# Designing a minibinder for a bacterial DUF3891 family protein

Target sequence: MIVREYKEGFVMIRQHDHALISGEMARQWKNDFLLTSRIRSEADWAVEVHDRAWIPLDEKPLWNKEKGRPFTFVDYPLEEKLAAYRSGIEKTAEQSPYAGALTSMHYQSFFENDRDDPRTAEFYEEQKEVQEKLLNEMKVEVPAELRHLHFERLQFCDNLSLYICMNEPGASKENEVPWFRDGFPQKFDIAPGGIYPEWKNEAAVLLTPFPFAEEWTVSVPYRFVTKEKIDEAGLERAYHEAEEKNYFVTFD

Starting binder: MRRPATREERRAARERLREMREEGNLDSIDVEQALDDHGVGNPEEAFADSDDPELFRFFERVARRR

Predicted complex (target, then binder):
């Protein structure tokens, strides 16, 4: 779950809805000769479903007593999160070995050099073997340069979708989540220095350089869950009883 | 990029990060916010003049974890 805290409650955004938004970004990407391959549809779909692991977890949101808010995807209990990641990768791999491999690489990247906890160390090493197996199951070899582009694009679309979900729409750079203040780390031929995001206003994000074919608008579904309703009914019920709403973001 | 942090800013950031490690329950946002509050861009900058590679690696890992 993505969570923004306000005085009266929480904006809560499903992780899978964030992934669907990131999949729209992947489809809007500028045409490149490397992105004209037949495998692009599976790479785009990998972006769209990369957080499907979160569907069952976000149906039963948990309260973080120590932080006085719902657990987010960042601080969610580790054993349950890793179990969800394994299950989500396996489910995606059954439909596309390539999309499963990209999703595995994505989740694995968050635990690089995280060897102090045996649970994360095991997950990291298992995903190496899963990726080798899935890439070997493919009938068509994907060149390393193309696989790198698909992975970088997945991680960029994830980060841009998190940028529009985690920040107050129209936030100044001083008030943004610190992860993205210096721009996105992913690099492309069209952006050898990376891409820099900035809220132009409450409904628009400026990207420098611009990675999409043209200006376009995405819808972000959310629920506003009041602290009062959480106190009365608990988090899970308060979440499910809250009205689903949308805000819109134009990329320029 | 922001301007390079001063030696005193890097030192203050490392001291704050050590306190937070002892308190426990750290996430990536907590680490990144503590660095930003001291004008430090990342763990590599904070530890650039430190001789504690274990502490550097610990905070580099926490900042990456999602």
């Amino acid at each position: 779950m993505i969570v923004r805290e306000y005085k009266e409650g929480f904006v809560m955004i499903r992780q899978h809805d964030h992934a669907l938004i990131s999949g729209e970004m992947a489809r809007q990407w500028k045409n490149d000769f490397l992105l004209t391959s037949r495998i692009r549809s599976e790479a785009d779909w990998a972006v769209e479903v990369h957080d499907r692991a979160w569907i069952p977890l976000d149906e039963k949101p948990l309260w973080n007593k120590e932080k006085g808010r719902p657990f987010t995807f960042v601080d969610y209990p580790l054993e349950e999160k890793l179990a969800a990641y394994r299950s989500g990768i396996e489910k995606t791999a059954e439909q596309s070995p390539y999309a499963g491999a990209l999703t595995s690489m994505h989740y694995q990247s968050f635990f690089e050099n995280d060897r102090d906890d045996p649970r994360t160390a095991e997950f990291y090493e298992e995903q190496k073997e899963v990726q080798e197996k899935l890439l070997n199951e493919m009938k068509v070899e994907v060149p390393a340069e193309l696989r790198h582009l698909h992975f970088e694009r997945l991680q960029f679309c994830d980060n841009l979708s998190l940028y529009i979900c985690m920040n107050e729409p129209g936030a100044s750079k001083e008030n943004e989540v610190p992860w993205f203040r210096d721009g996105f780390p992913q690099k492309f031929d069209i952006a050898p220095g990376g891409i820099y995001p900035e809220w132009k206003n409450e409904a628009a994000v400026l990207l420098t350089p611009f990675p999409f074919a043209e200006e376009w608008t995405v819808s972000v579904p959310y629920r506003f869950v009041t602290k009062e309703k959480i106190d009365e009914a608990g988090l899970e019920r308060a979440y499910h009883e809250a009205e689903e709403k949308n805000y819109f973001v134009t990329f320029d | 990029m922001r301007r390079p942090a001063t030696r005193e800013e890097r030192r203050a950031a490392r001291e704050r990060l050590r306190e937070m490690r002892e308190e426990g329950n750290l996430d990536s946002i907590d680490v990144e916010q503590a660095l930003d509050d001291h004008g430090v861009g990342n763990p590599e900058e904070a530890f650039a003049d430190s001789d504690d590679p274990e502490l550097f690696r610990f905070f580099e890992r926490v900042a990456r974890r999602r």

All structures and outcomes described here are computed predictions, not laboratory measurements.

## The binder's arginine tail and the helix 2 region

Q: Does the pair of binder swaps R64I and R65F help or harm predicted binding?

A: It harms it greatly. In the starting design, R64 and R65 form salt bridges with target E112 and D114. Hydrophobic side chains cannot pair with these acids, which may be why the variant has no reliable placement.

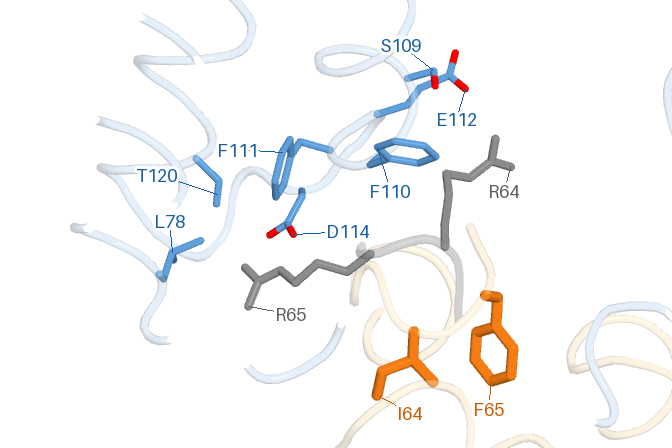
R64I and R65F are overlaid on the earlier pose near target E112 and D114, with old side chains gray, new ones orange and target residues blue. These views use one predicted model apiece and draw its polar contacts as dashes; a bond that most other predictions lack is treated as absent in the text.

Q: What happens to affinity when R2E and R64N enter the starting design?

A: Predicted affinity holds about steady, and neither swap is kept. Binder N64 trades the E112 salt bridge for hydrogen bonds to the backbone of target S109 and F110, plus packing against F110, which may compensate. Binder E2 sits near the like charge of target D182.

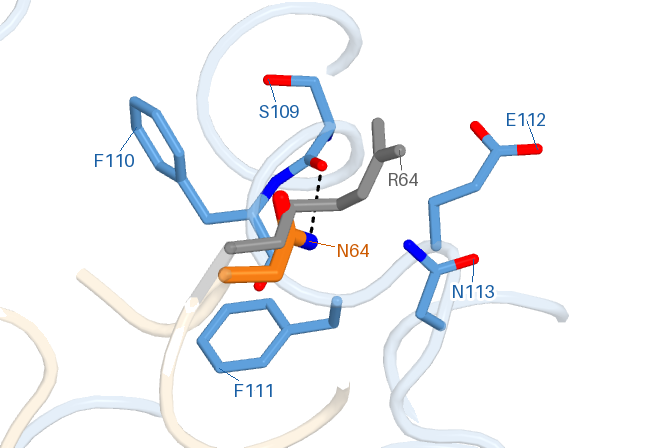
R64N is shown with target S109, F110 and E112.

Q: How does S28P look for binding?

A: Very poor; predicted binding deteriorates sharply, with no dependable pose. S28, in binder helix 2, lies against target W179 and hydrogen-bonds to it. Proline lacks the hydroxyl and constrains the backbone, and either change could matter.

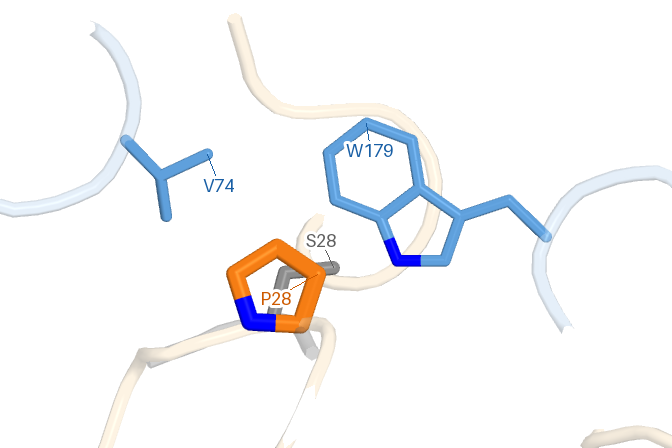
S28P is shown with target V74 and W179.

Q: Do D27L and R65M together help or harm?

A: They harm predicted binding severely, leaving the placement uncertain. Binder D27 normally pairs with target K67, and binder R65 with target D114. Neutral replacements can form neither salt bridge, though their separate costs are unknown.

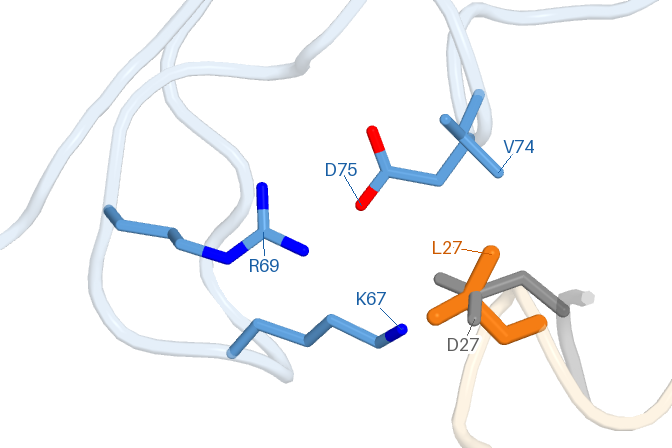
D27L is overlaid on the earlier pose near target K67, V74 and D75.

Q: What happens to affinity with D36Y and R61L?

A: Predicted affinity falls steeply, and no convincing complex emerges. Binder D36 forms a salt bridge with target R181, and R61, in binder helix 4, forms one with target D116. Losing either charge could contribute, as could tyrosine's bulk.

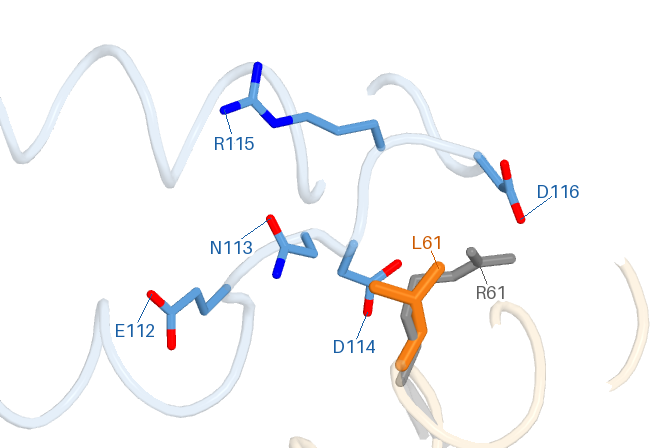
R61L is overlaid on the earlier pose near target D114 and D116.

Q: How does D27R with R65K look?

A: Very poor; modelled binding is far weaker and the pose unresolved. Binder R27 would put a positive charge beside target K67, probably turning attraction into repulsion. Binder K65 keeps the charge that pairs with target D114, but this variant cannot show whether lysine suffices.

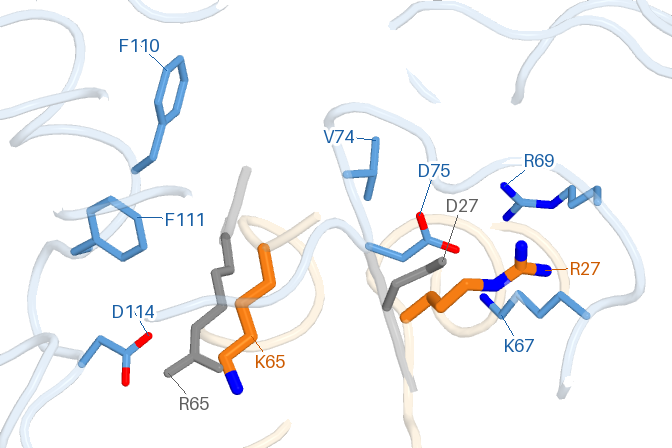
D27R and R65K are overlaid on the earlier pose near target K67 and D114.

## The pocket around binder R66

Q: Do R64E and R66H help or harm?

A: They harm predicted binding badly, with no trustworthy placement. The binder's terminal R66 rests against target F110 and W179, forms a salt bridge with D158 and hydrogen-bonds to N159. Histidine is shorter and mostly neutral, while binder E64 may repel target E112.

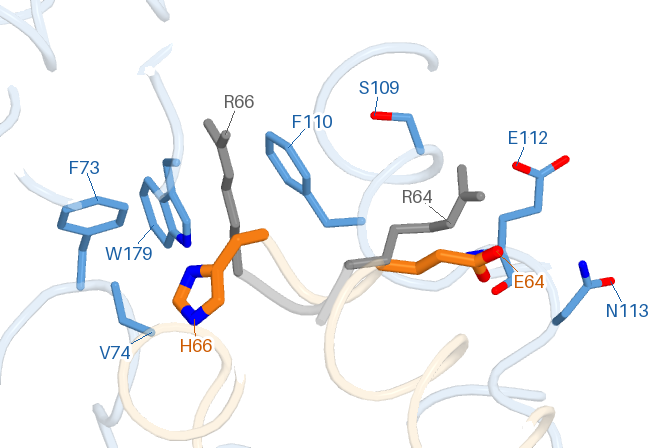
R64E and R66H are overlaid on the earlier pose near target F110, E112 and W179.

Q: What happens to affinity with R61H and R66W?

A: Expected affinity drops sharply, and the pose is uncertain. These swaps remove the arginines that pair with target D116 and D158, plausibly leaving both acids without partners.

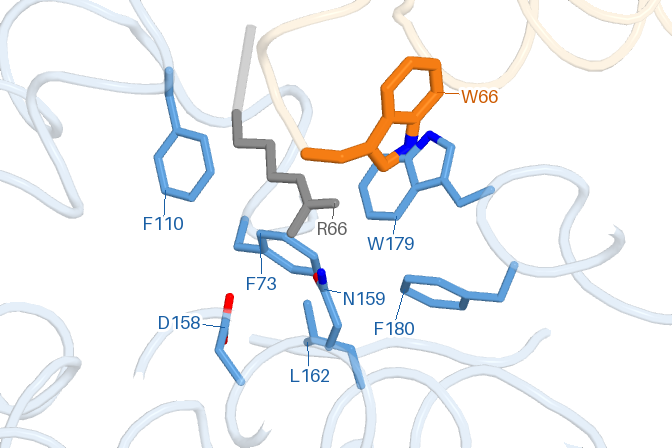
R66W is overlaid on the earlier pose near target F110, D158 and W179.

Q: How does R66W look alone?

A: Very poor; predicted binding deteriorates greatly even with binder R61 intact, and no reliable pose forms. The pocket has aromatic walls, but it apparently also needs a partner for target D158 and N159, which arginine's charged tip supplies.

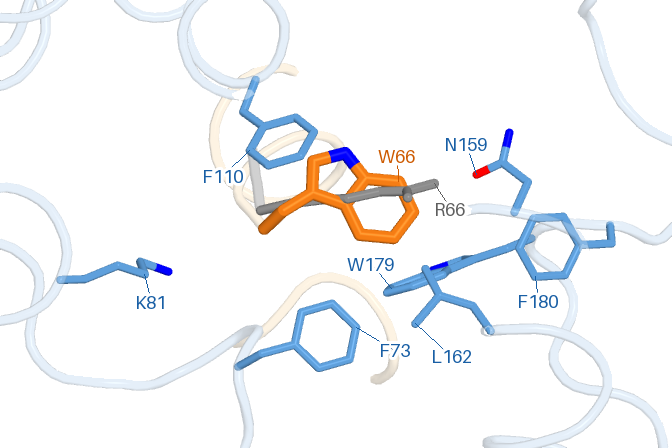
R66W is shown with target F110, N159 and W179.

## Helix 2 and the target loop from P178 to R181

Q: Does D36A help or harm?

A: It harms predicted binding, though less drastically than the preceding swap. Alanine cannot keep binder D36's salt bridge to target R181, a possible reason why the placement becomes uncertain.

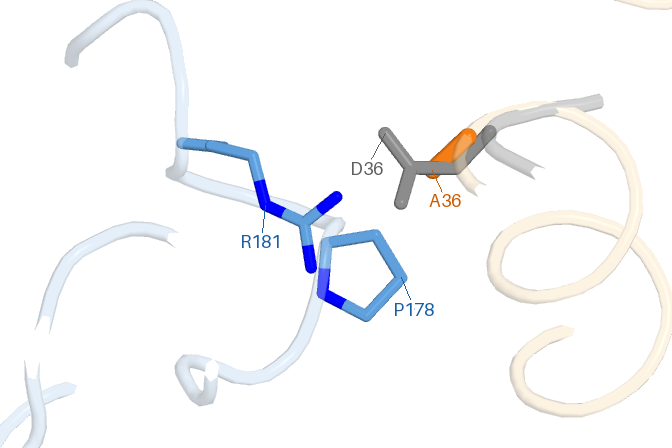
D36A is shown with target P178 and R181.

Q: What happens to affinity when M1R accompanies D36A?

A: Predicted affinity rises, and both swaps carry forward in the best design so far. Target R181 touches binder A36, gains a salt bridge with binder E32 and hydrogen-bonds to the backbone of binder V40 and G41. Only M1R separates this variant from the previous one, yet neither M1 nor R1 holds a lasting target contact, so the contacts leave its role unexplained.

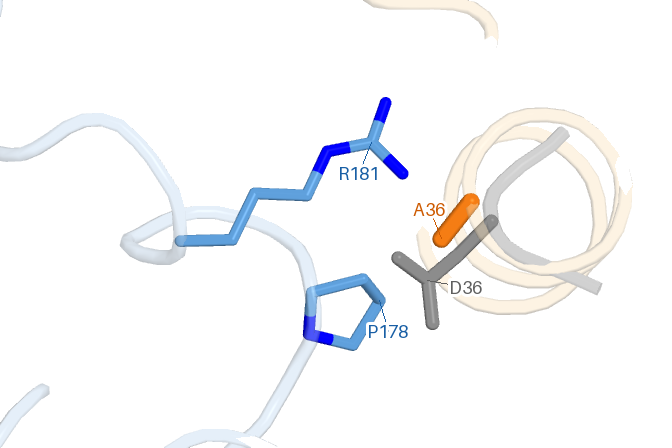
D36A is shown beside target P178 and R181.

Q: How do S28A and E60W look on this new background?

A: Very poor; computed binding is far weaker, with no settled pose. Alanine removes the hydroxyl of binder S28 beside target W179, while tryptophan adds bulk in helix 4, where E60 only grazes target N113. Either could be responsible.

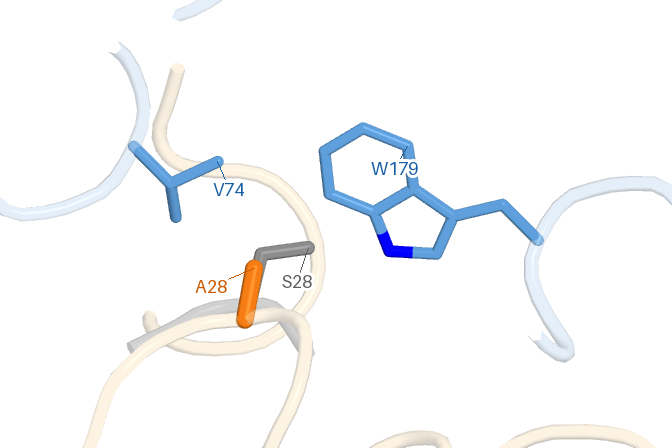
S28A is shown with target V74 and W179.

Q: Does I29L help or harm?

A: Neither, really; predicted binding is about the same, so I29 stays. Leucine keeps isoleucine's contacts with target V74 and W179 and also reaches M166 and P178. This hydrophobic patch seems to accept either shape, and touching more residues brings no clear benefit.

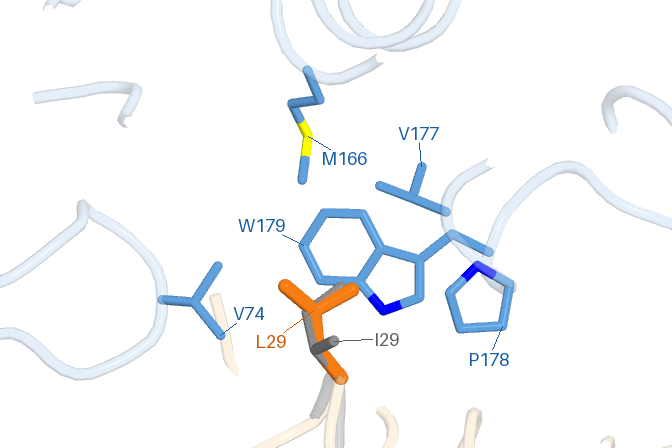
I29L is shown with target V74, M166, P178 and W179.

Q: What happens to affinity with E32A?

A: Predicted affinity rises, and E32A joins the best design so far. Alanine still touches target P178 but gives up W179 and the R181 salt bridge. The backbone bonds from binder V40 and G41 to R181 also disappear, as does packing between binder D27 and target D75. These losses do not explain the gain, although a small, helix-favoring residue may avoid the cost of partly burying a charge.

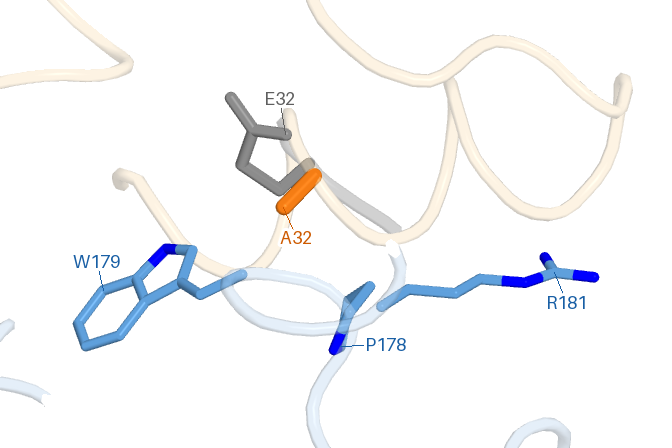
E32A is shown with target P178, W179 and R181.

## Charged anchors and the surface around target W179

Q: How do D27P and R66S look for binding?

A: Very poor; predicted binding falls far below the best design so far, without a credible pose. Proline cannot replace binder D27's salt bridge to target K67. Serine is uncharged and probably too short to follow binder R66 past target F73, F110 and W179 to D158.

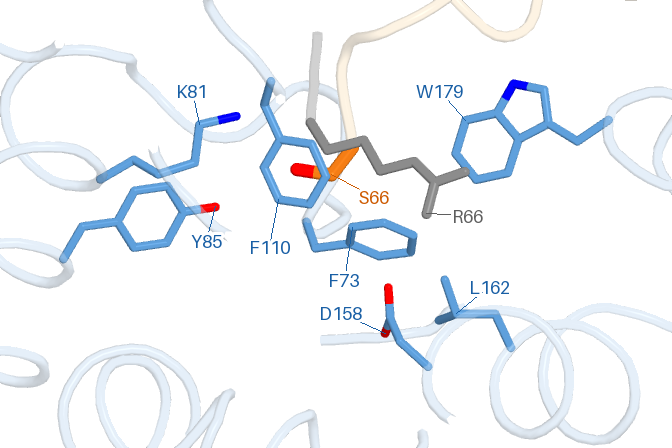
R66S is overlaid on the earlier pose near target F73, F110, D158 and W179.

Q: Do A32F and R61E help or harm?

A: They harm modelled binding greatly, leaving the placement in doubt. Phenylalanine may crowd the spot where binder A32 meets target P178. Glutamate reverses the charge of binder R61 beside target D114 and D116, so repulsion is also plausible.

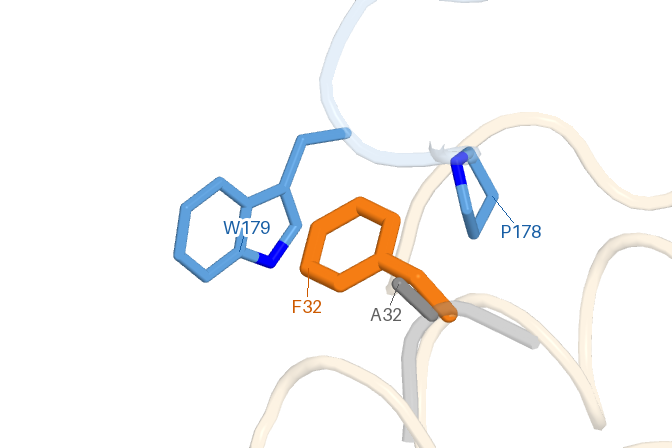
A32F is overlaid on the earlier pose near target P178 and W179.

Q: What happens to affinity when R66W enters the design carrying M1R, E32A and D36A?

A: Predicted affinity falls steeply. This time tryptophan has a defined position against target F73, F110, L162 and W179, and a backbone hydrogen bond to K81 survives. The salt bridge to target D158 and the hydrogen bonds to N159 and Y85 are gone, suggesting that hydrophobic packing cannot make up for them.

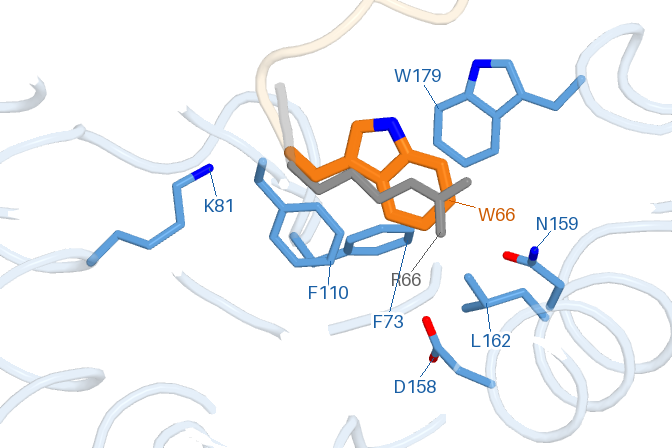
R66W is shown with target F73, F110, D158, L162 and W179.

Q: How do I29M and A48E look?

A: Promising: predicted binding improves, and both swaps are kept. Binder M29 lies against target P178 and W179, whereas I29 touches V74 and W179. Binder S28 loses its contacts with W179, and binder Q33 its contact with P178. Flexible methionine may fit this surface better, but A48E, in a binder loop with no persistent target contact, could contribute indirectly.

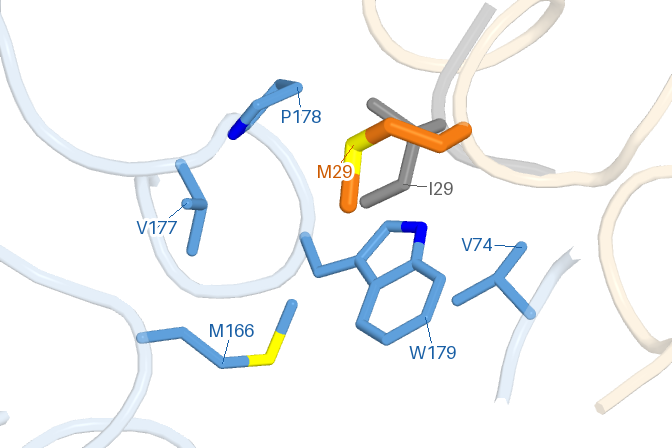
I29M is shown with target V74, P178 and W179.

## What this target wants from a binder

The best design overall carries M1R, I29M, E32A, D36A and A48E. It is predicted to bind far better than the start, with a confidently modelled interface.

Its sequence: RRRPATREERRAARERLREMREEGNLDSMDVAQALADHGVGNPEEAFEDSDDPELFRFFERVARRR

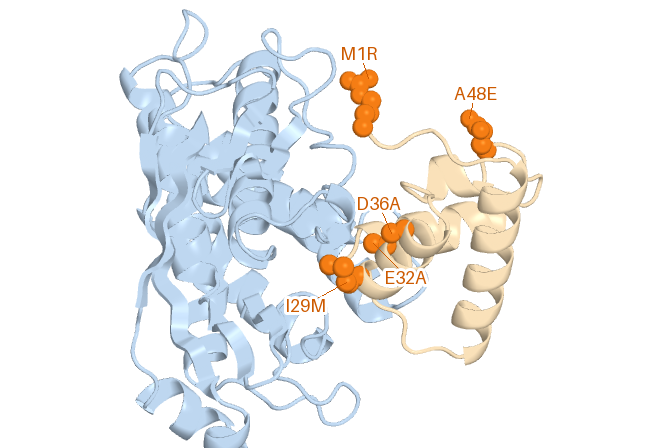
The whole final complex shows the target in pale blue, the binder in pale orange and side chains that differ from the start as orange spheres.

The predictions most clearly favor arginine at binder position 66, where it lies against target F110 and W179 and bonds with D158 and N159. They also favor keeping binder R61 and R65 opposite target D114 and D116, and binder D27 opposite target K67, although that evidence comes from paired swaps. Binder D30 also pairs with K67 but is untested, and position 64 appears to tolerate polar asparagine.

Along binder helix 2, the predictions favor a medium-sized hydrophobic residue at 29, with methionine doing best in company with A48E, and a small alanine at 32 against target P178. Alanine at 36 is favored only alongside M1R. They argue against proline at 28, against tryptophan at 66, and against combinations that remove or reverse the charges facing the target's acidic loop and K67.